The target, a bacterial DinB-like domain-containing protein: MNAVEAIKNSLAVSDMIWQSYVDDLSDEDFFKRPAENVNHIAWQLGHLIASEHQIIDGVCPGAMPELPEGFARKHSTETAGTDDSAAFLTKSQYVQLAQQQRQATLDALAGLSETDLDKPGPEGMEQIAPTVGATFSMQAAHYLMHAGQWVVLRRTLGKPPLF

The starting antibody Fv: VH: EVQLVQSGAEVKKPGESLKISCKGSGYQFEVGPLGWVRQMPGKGLEWMGIIMIVFDEIRYSPSFQGQVTISADKSISTAYLQWSSLKASDTAMYYCARYSIAMRAFNFWGQGTLVTVSS VL: DIVMTQSPDSLAVSLGERATINCKSSQSLYSEDDGINYLAWYQQKPGQPPKLLIYWASTRHSGVPDRFSGSGSGTDFTLTISSLQAEDVAVYYCQQTLEYPLTFGQGTKVEIK

A model of the two together, with the target as the first chain:
Amino acid sequence: MNAVEAIKNSLAVSDMIWQSYVDDLSDEDFFKRPAENVNHIAWQLGHLIASEHQIIDGVCPGAMPELPEGFARKHSTETAGTDDSAAFLTKSQYVQLAQQQRQATLDALAGLSETDLDKPGPEGMEQIAPTVGATFSMQAAHYLMHAGQWVVLRRTLGKPPLF
Amino acid sequence: EVQLVQSGAEVKKPGESLKISCKGSGYQFEVGPLGWVRQMPGKGLEWMGIIMIVFDEIRYSPSFQGQVTISADKSISTAYLQWSSLKASDTAMYYCARYSIAMRAFNFWGQGTLVTVSS
Amino acid sequence: DIVMTQSPDSLAVSLGERATINCKSSQSLYSEDDGINYLAWYQQKPGQPPKLLIYWASTRHSGVPDRFSGSGSGTDFTLTISSLQAEDVAVYYCQQTLEYPLTFGQGTKVEIK
Repeated sequence: MNAVEAIKNSLAVSDMIWQSYVDDLSDEDFFKRPAENVNHIAWQLGHLIASEHQIIDGVCPGAMPELPEGFARKHSTETAGTDDSAAFLTKSQYVQLAQQQRQATLDALAGLSETDLDKPGPEGMEQIAPTVGATFSMQAAHYLMHAGQWVVLRRTLGKPPLF
Repeated sequence: EVQLVQSGAEVKKPGESLKISCKGSGYQFEVGPLGWVRQMPGKGLEWMGIIMIVFDEIRYSPSFQGQVTISADKSISTAYLQWSSLKASDTAMYYCARYSIAMRAFNFWGQGTLVTVSS
Repeated sequence: DIVMTQSPDSLAVSLGERATINCKSSQSLYSEDDGINYLAWYQQKPGQPPKLLIYWASTRHSGVPDRFSGSGSGTDFTLTISSLQAEDVAVYYCQQTLEYPLTFGQGTKVEIK
């Protein structure tokens, strides 16, 4: 198994886990906070989508499809306290956008050589994504960091923790 | 939109091989387990097995272990059910279905592939 | 293997009346770790593939009408159609998903009386 295959497997496992965590959730559940002072799932998933878009496009210019107008700002720290569901998309829309961005990430990754993966990652992220390869791997970890919080909500809703 | 589109009906003779397909679209194919279900004419549903596509890990029903091969090709979002030597008793409708890990249930089903094996 | 037995094998019910289908497992379907009974119900209309109705014994799948409800625990489960409609003519299957092999009941055919 080469480095590209290993990163693809990591992304696929991450996607299996987070998508399973939300599969049985309603649109209403997406606007429930796992705990006080923790952002609801709609914001968190939007943040993950915008983050992956920005970061991967930064190391592979032109790779990422456009997001809806103002999407990144709507899922920024400035909106983290917003509970108004009208300011956000539906569960189906978020899942679709996440899958679209991930497909573009996978397509970009498939076009990279082993040498490309060793090139420097994004400036300012040297501690967690020092190389292009680490930058791609970090997308899996970033999703799981947020998905781990969703188990708290699942427990509150009386749903099994799954993993 | 989740869709599972199965290959067309087959008419075969005993002893022939066959590979039928199930193509997934509208979701990330490899992250969802996929099962195969047999329905003999006028009979109920029988679980044949399931593939955990992410891991290429397969579990067969004891009744079908060694009788069929379940596989998937992630690159074209397609799962397969395969016989090396068909029998008349293999005449049935065959469904593929996506398994939801959260629900522990088959939440989306293909349209079915009718396999007819006769001399 | 967990054997799933449905009763009755067939059922004729007048439009607007209640239909009741029973499903019995040879072993408990209750997961102590999860607090869930892993039983699903499916509907198969003539000439169509099966469709998921109920999971976790009593949770209605998205888009399933309110007249369908699931109940029971352990080894005894029931699917109820509170007011039978013409479009509910189908064969109904229970399935346990607690452990492999993921076995189905034999099916219950529901018809208009």

The site combines a helical stretch of the target, where nonpolar Val13 and Met16 lie among polar Asp15, Gln19, Ser20 and Asp23, with loop residue Asp24 and the C-terminal tail from Lys159 to Phe163. The heavy chain covers the helix and reaches the end of the tail, while the light chain gathers around Pro160.

Antibody residues are marked heavy or light, and unmarked ones belong to the target. Numbering is sequential along each chain. Nothing here is measured: both structures and binding effects are computational predictions. Each step mutates the parent, meaning the best design so far.

## Step 1: heavy Gly26Leu, heavy Ala102Trp

Heavy Gly26 in CDR-H1 only grazes Gln99, while heavy Ala102 in CDR-H3 sits against Asp24 and Leu162. The pair is predicted to weaken binding greatly, and is dropped. No reliable pose emerges, so the new contacts are unknown. Tryptophan may be too large for the space between Asp24 and the tail, though losing a flexible glycine could also matter.

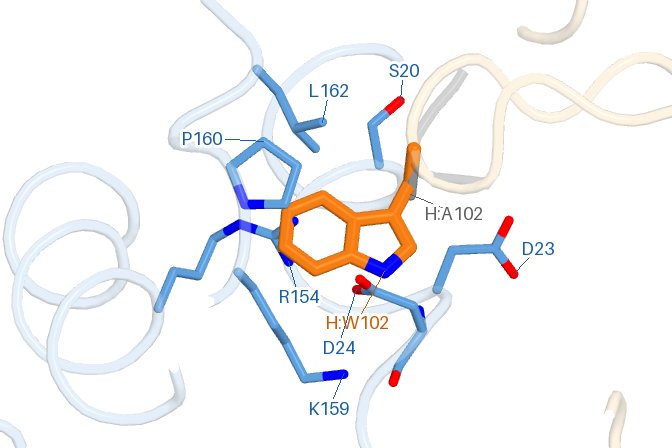
Heavy Ala102Trp overlaid on the parent's pose, with the old side chain gray, the new one orange, and target Ser20, Asp23, Asp24, Arg154, Lys159, Pro160 and Leu162 blue. Each close-up shows one of several predicted models, with close polar atoms joined by dashes; only those that persist from model to model count as bonds in the text.

## Step 2: heavy Arg98Ser, light Trp56Tyr

Heavy Arg98, at the base of CDR-H3, has no consistent target contact. Light Trp56 in CDR-L2 lies against Asp24, Lys159 and Pro160. The predicted effect is strongly negative, so the parent stays. The tyrosine keeps Pro160 and hydrogen-bonds to Asp24 but loses Lys159, and the serine stays off the target. Either the smaller ring packs less well, or the arginine helps support its loop, or both.

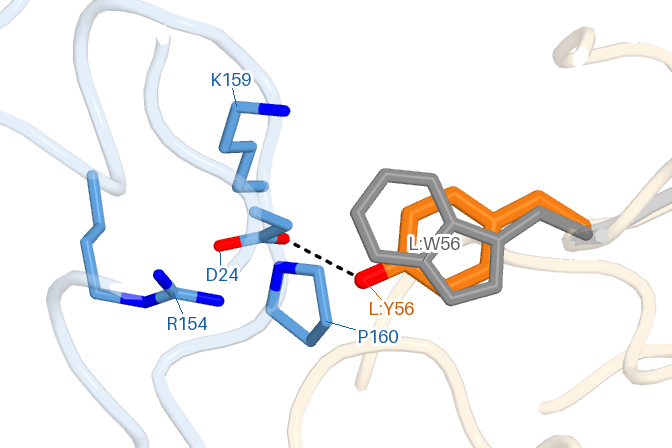
Light Trp56Tyr with target Asp24, Arg154, Lys159 and Pro160.

## Step 3: heavy Ser100Thr, light Asp34Asn

Heavy Ser100 in CDR-H3 hydrogen-bonds to Asp23, and light Asp34 in CDR-L1 rests on Pro160. The modelled interaction gets much weaker, and neither mutation is kept. The complex is too uncertain to read contacts from. Threonine's extra methyl might disturb the hydrogen bond, or the lost light-chain charge might matter.

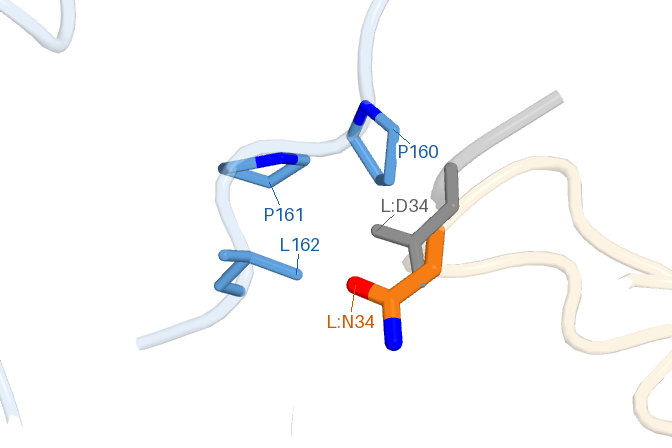
Light Asp34Asn beside target Pro160, Pro161 and Leu162.

## Step 4: light Asp34Phe, light Tyr55Leu

Light Asp34 contacts Pro160, and the framework residue light Tyr55 just brushes Asp24. These mutations are predicted to weaken binding sharply and are discarded. Without a dependable pose, one can only guess that phenylalanine crowds the tail or that the tyrosine helps position neighbouring light Trp56.

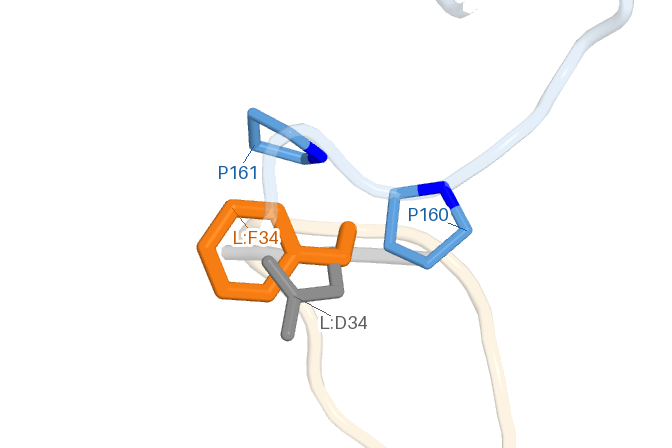
Light Asp34Phe with target Pro160 and Pro161.

## Step 5: heavy Gln28Leu, light Tyr38Phe

Heavy Gln28 in CDR-H1 hydrogen-bonds to Asp15 and Gln19, while light Tyr38 in CDR-L1 has a glancing contact with Pro160. The predicted effect is large and negative, leaving the parent unchanged. Leucine lies against Asp15, Gln99, Arg102 and Gln103, and the phenylalanine makes no lasting contact. Nonpolar packing among these polar residues probably cannot replace the amide's hydrogen bonds, although the missing tyrosine hydroxyl may contribute.

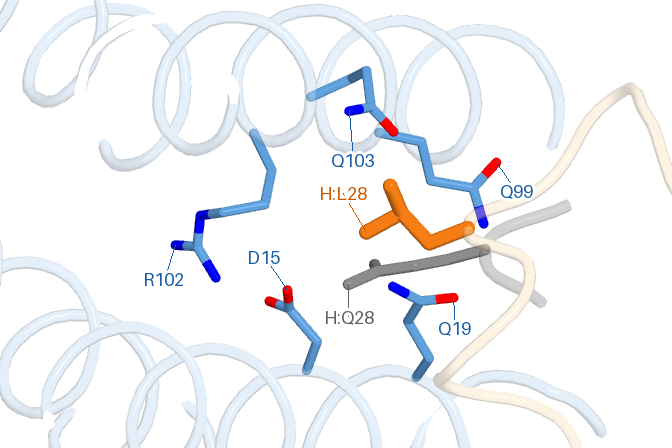
Heavy Gln28Leu among target Asp15, Gln19, Gln99, Arg102 and Gln103.

## Step 6: heavy Arg98Tyr, light Tyr38Arg

Heavy Arg98 does not engage the target, and light Tyr38 only skims Pro160. The modelled interaction gets far weaker, and the variant is set aside. It cannot be placed with confidence, so contacts offer no explanation. Both mutations alter charge at the base of a loop, which might change loop shape.

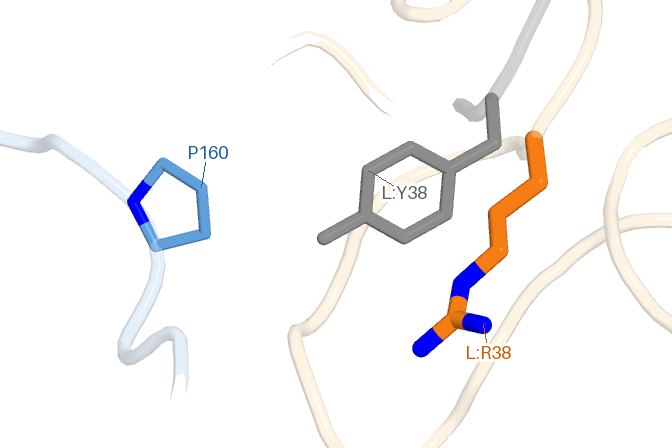
Light Tyr38Arg near target Pro160.

## Step 7: heavy Phe55Gln, heavy Ile101Arg

Heavy Phe55 in CDR-H2 covers Val13 and Met16, and heavy Ile101 in CDR-H3 fits against Met16, Ser20 and Phe163. Binding is predicted to weaken greatly, so both original residues stay. Glutamine hardly reaches Met16, while arginine keeps Met16 and Phe163 but loses Ser20. The likely problem is putting polar and charged groups on the site's hydrophobic patch.

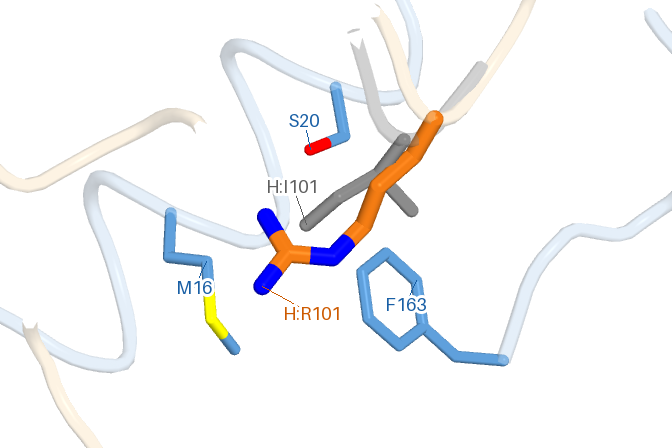
Heavy Ile101Arg with target Met16, Ser20 and Phe163.

## Step 8: heavy Met52Trp, light His61Phe

Neither heavy Met52 in CDR-H2 nor light His61 in CDR-L2 touches the target consistently. The predicted effect is positive, and the variant becomes the parent with both mutations. The tryptophan now reaches Met16, whereas the phenylalanine remains out of contact. A broad ring extending the hydrophobic cover over Met16 is a plausible reason, but neither mutation is tested alone.

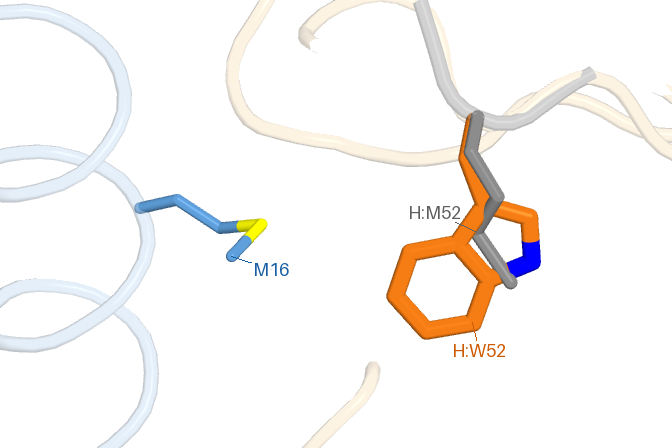
Heavy Met52Trp beside target Met16.

## Step 9: heavy Ala102Ser, light Asp34Asn

In this parent, heavy Ala102 contacts Asp24 and light Asp34 contacts Pro160. The modelled interaction gets much weaker, and the pair is dropped. Serine hydrogen-bonds to Asp23 and touches Asp24 and Leu162, while asparagine retains Pro160. These contacts do not explain the loss, though burying a hydroxyl may cost more than its hydrogen bond returns.

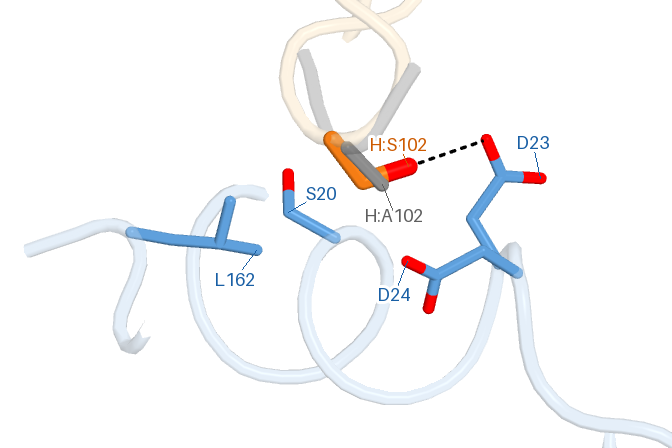
Heavy Ala102Ser with target Ser20, Asp23, Asp24 and Leu162.

## Step 10: heavy Met103Phe, light Asp34Val

Heavy Met103 in CDR-H3 lies against Asp24, and light Asp34 against Pro160. The predicted effect is strongly negative, so the step 8 parent stands. No trustworthy pose is found. A rigid nonpolar ring may suit the acidic surface poorly, and valine removes a charge from CDR-L1.

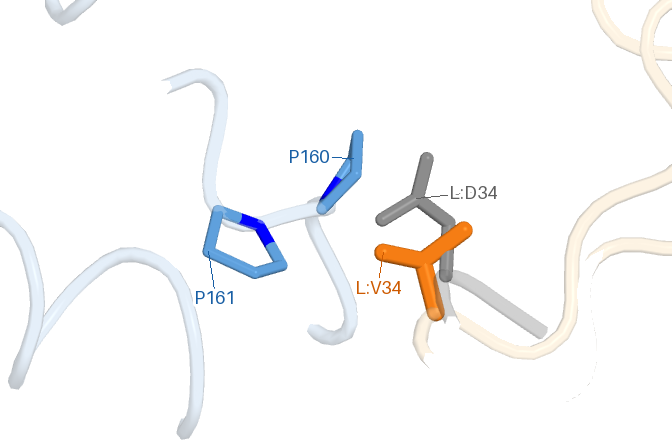
Light Asp34Val near target Pro160 and Pro161.

## Step 11: heavy Gly32Trp, heavy Met103Arg

Heavy Gly32 in CDR-H1 has no regular target contact, and heavy Met103 touches Asp24. Together the mutations are predicted to strengthen binding, and both pass into the new parent.

The tryptophan hydrogen-bonds to Gln19 and lies across Gln19 and Asp23. The arginine packs against Asp23 and Asp24, forming a salt bridge with Asp23 and a hydrogen bond to its backbone. Elsewhere, heavy Val54 loses Met16. Filling unused space and answering the acidic patch with a positive charge probably outweigh that loss, though each mutation's share is unknown.

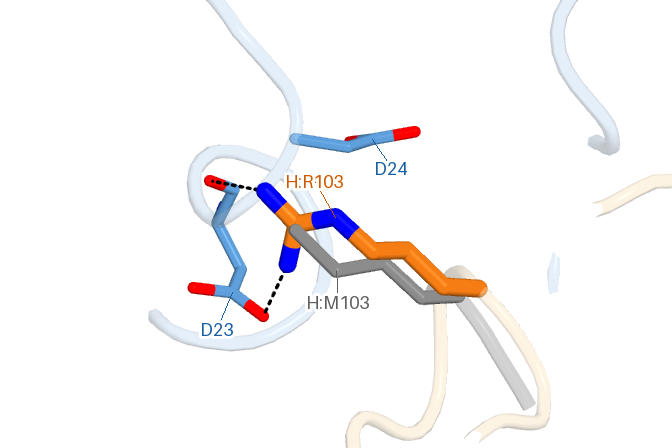
Heavy Met103Arg with target Asp23 and Asp24.

## Step 12: heavy Val54Tyr, heavy Ala102Tyr

Heavy Val54 in CDR-H2 now sits on Ala12 and Val13, and heavy Ala102 on Asp24 and Leu162. The modelled interaction gets far weaker, and neither tyrosine is kept. The pose is unreliable, but crowding is a reasonable guess, since both rings replace small side chains already touching the target.

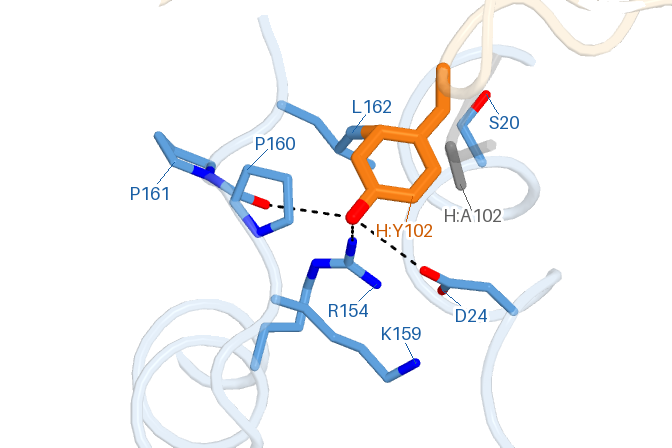
Heavy Ala102Tyr with target Ser20, Asp24, Arg154 and Lys159 through Leu162.

## Step 13: heavy Phe106Tyr, light Glu32Ser

Heavy Phe106 in CDR-H3 and light Glu32 in CDR-L1 both lack persistent target contacts. The predicted effect is about neutral, and the parent is retained. Neither replacement engages the target, which probably explains why little changes.

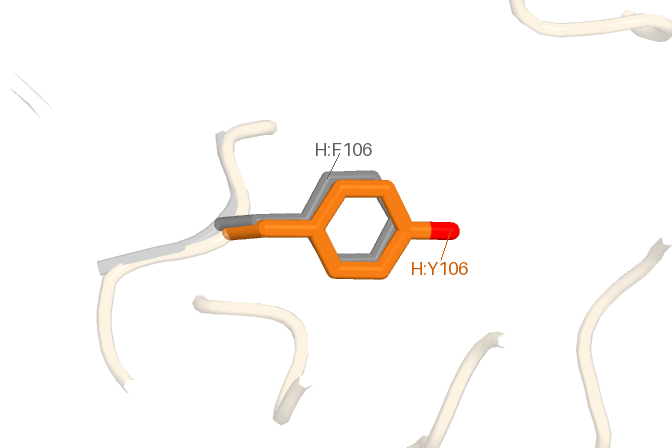
Heavy Phe106Tyr, with no target residue close enough to draw.

## Step 14: light Asp34Asn, light Ile36Val

Light Asp34 and light Ile36 both meet Pro160 from CDR-L1. The pair is predicted to weaken binding and is not carried forward. Both replacements keep Pro160, and asparagine adds a hydrogen bond to the Leu162 backbone, but heavy Trp32 loses its bond to Gln19. A change at the tail may shift how the heavy chain sits on the helix.

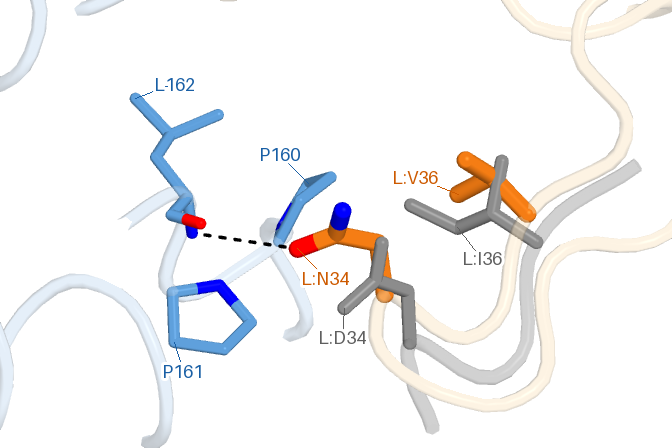
Light Asp34Asn and light Ile36Val with target Pro160, Pro161 and Leu162.

## Step 15: heavy Ile101Met, heavy Asn107Asp

In CDR-H3, heavy Ile101 contacts Met16, Ser20 and Phe163, while heavy Asn107 grazes Asp23. The modelled interaction gets weaker, so the parent stays. Methionine keeps the same partners, but the new aspartate puts a negative charge near Asp23. Heavy Trp32 also loses its packing against Gln19, and heavy Ala102 loses Leu162. Charge repulsion is a likely contributor, although methionine's different shape could matter too.

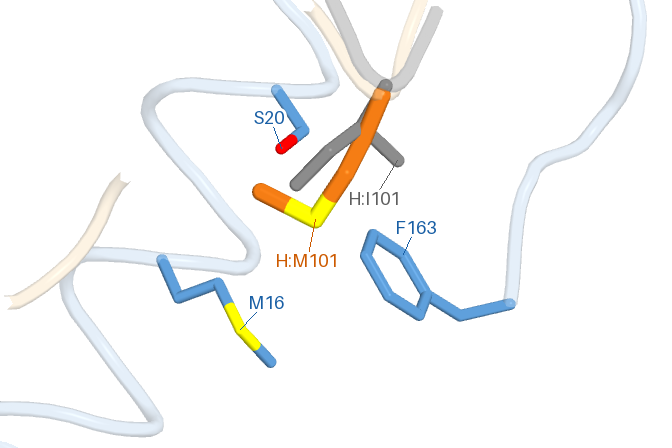
Heavy Ile101Met among target Met16, Ser20 and Phe163.

## Step 16: heavy Arg98Gly, light Asp34Ala

Heavy Arg98 still makes no stable target contact, and light Asp34 rests on Pro160. The predicted effect is negative, and both mutations are dropped. Glycine stays out of contact and alanine keeps Pro160, but light Trp56 loses Lys159. The cost may be indirect, through looser loops.

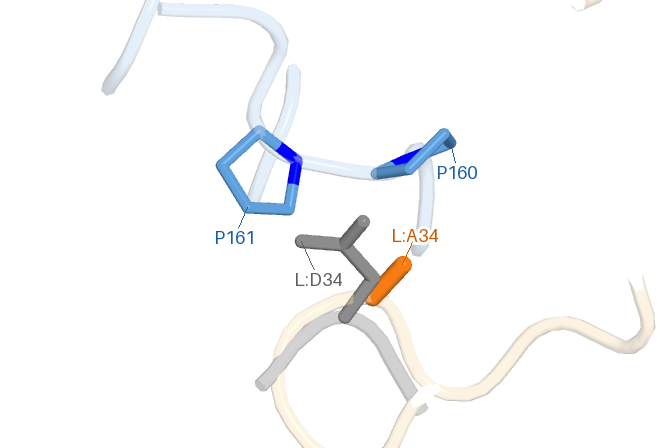
Light Asp34Ala beside target Pro160 and Pro161.

## The resulting design

The best design is the step 11 variant, carrying heavy Gly32Trp, heavy Met52Trp, heavy Met103Arg and light His61Phe. It is predicted to bind much more strongly than the start, with a confidently modelled interface.

Its sequence: VH: EVQLVQSGAEVKKPGESLKISCKGSGYQFEVWPLGWVRQMPGKGLEWMGIIWIVFDEIRYSPSFQGQVTISADKSISTAYLQWSSLKASDTAMYYCARYSIARRAFNFWGQGTLVTVSS VL: DIVMTQSPDSLAVSLGERATINCKSSQSLYSEDDGINYLAWYQQKPGQPPKLLIYWASTRFSGVPDRFSGSGSGTDFTLTISSLQAEDVAVYYCQQTLEYPLTFGQGTKVEIK

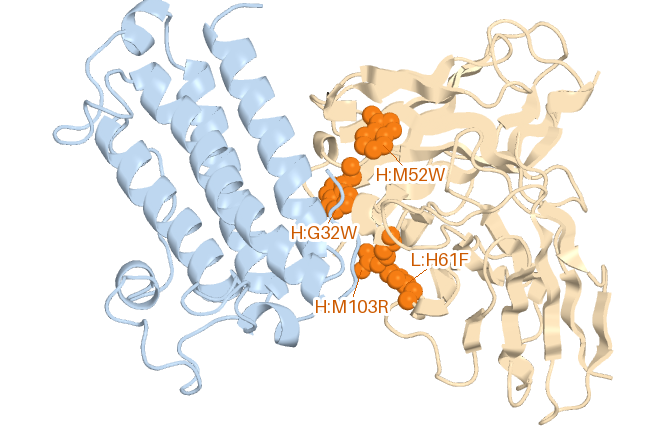
The whole final complex, with the target pale blue, the antibody pale orange and the mutated side chains as orange spheres.

## What this target wants

The predictions favor hydrophobic cover over Val13, Met16 and Phe163, supplied by heavy Val31, Trp52, Val54, Phe55 and Ile101. Beside that patch they favor matched polar partners: heavy Gln28 for Asp15 and Gln19, the ring and NH of heavy Trp32 for Gln19, and the hydroxyl of heavy Ser100 and positive charge of heavy Arg103 for Asp23. At the tail, they favor a small nonpolar alanine at heavy 102, with light Asp34, Ile36 and Trp56 around Pro160.

They argue against aromatic bulk or a hydroxyl at heavy 102, polar replacements over Met16, and negative charge near Asp23. Every variant replacing light Asp34 or heavy Arg98 also fares worse, even though that arginine has no regular contact with the target. Because all mutations come in pairs, these single-position preferences remain inferences. Finally, a new hydrogen bond is not enough in itself: steps 2, 9 and 14 each add one, and each is predicted to weaken binding.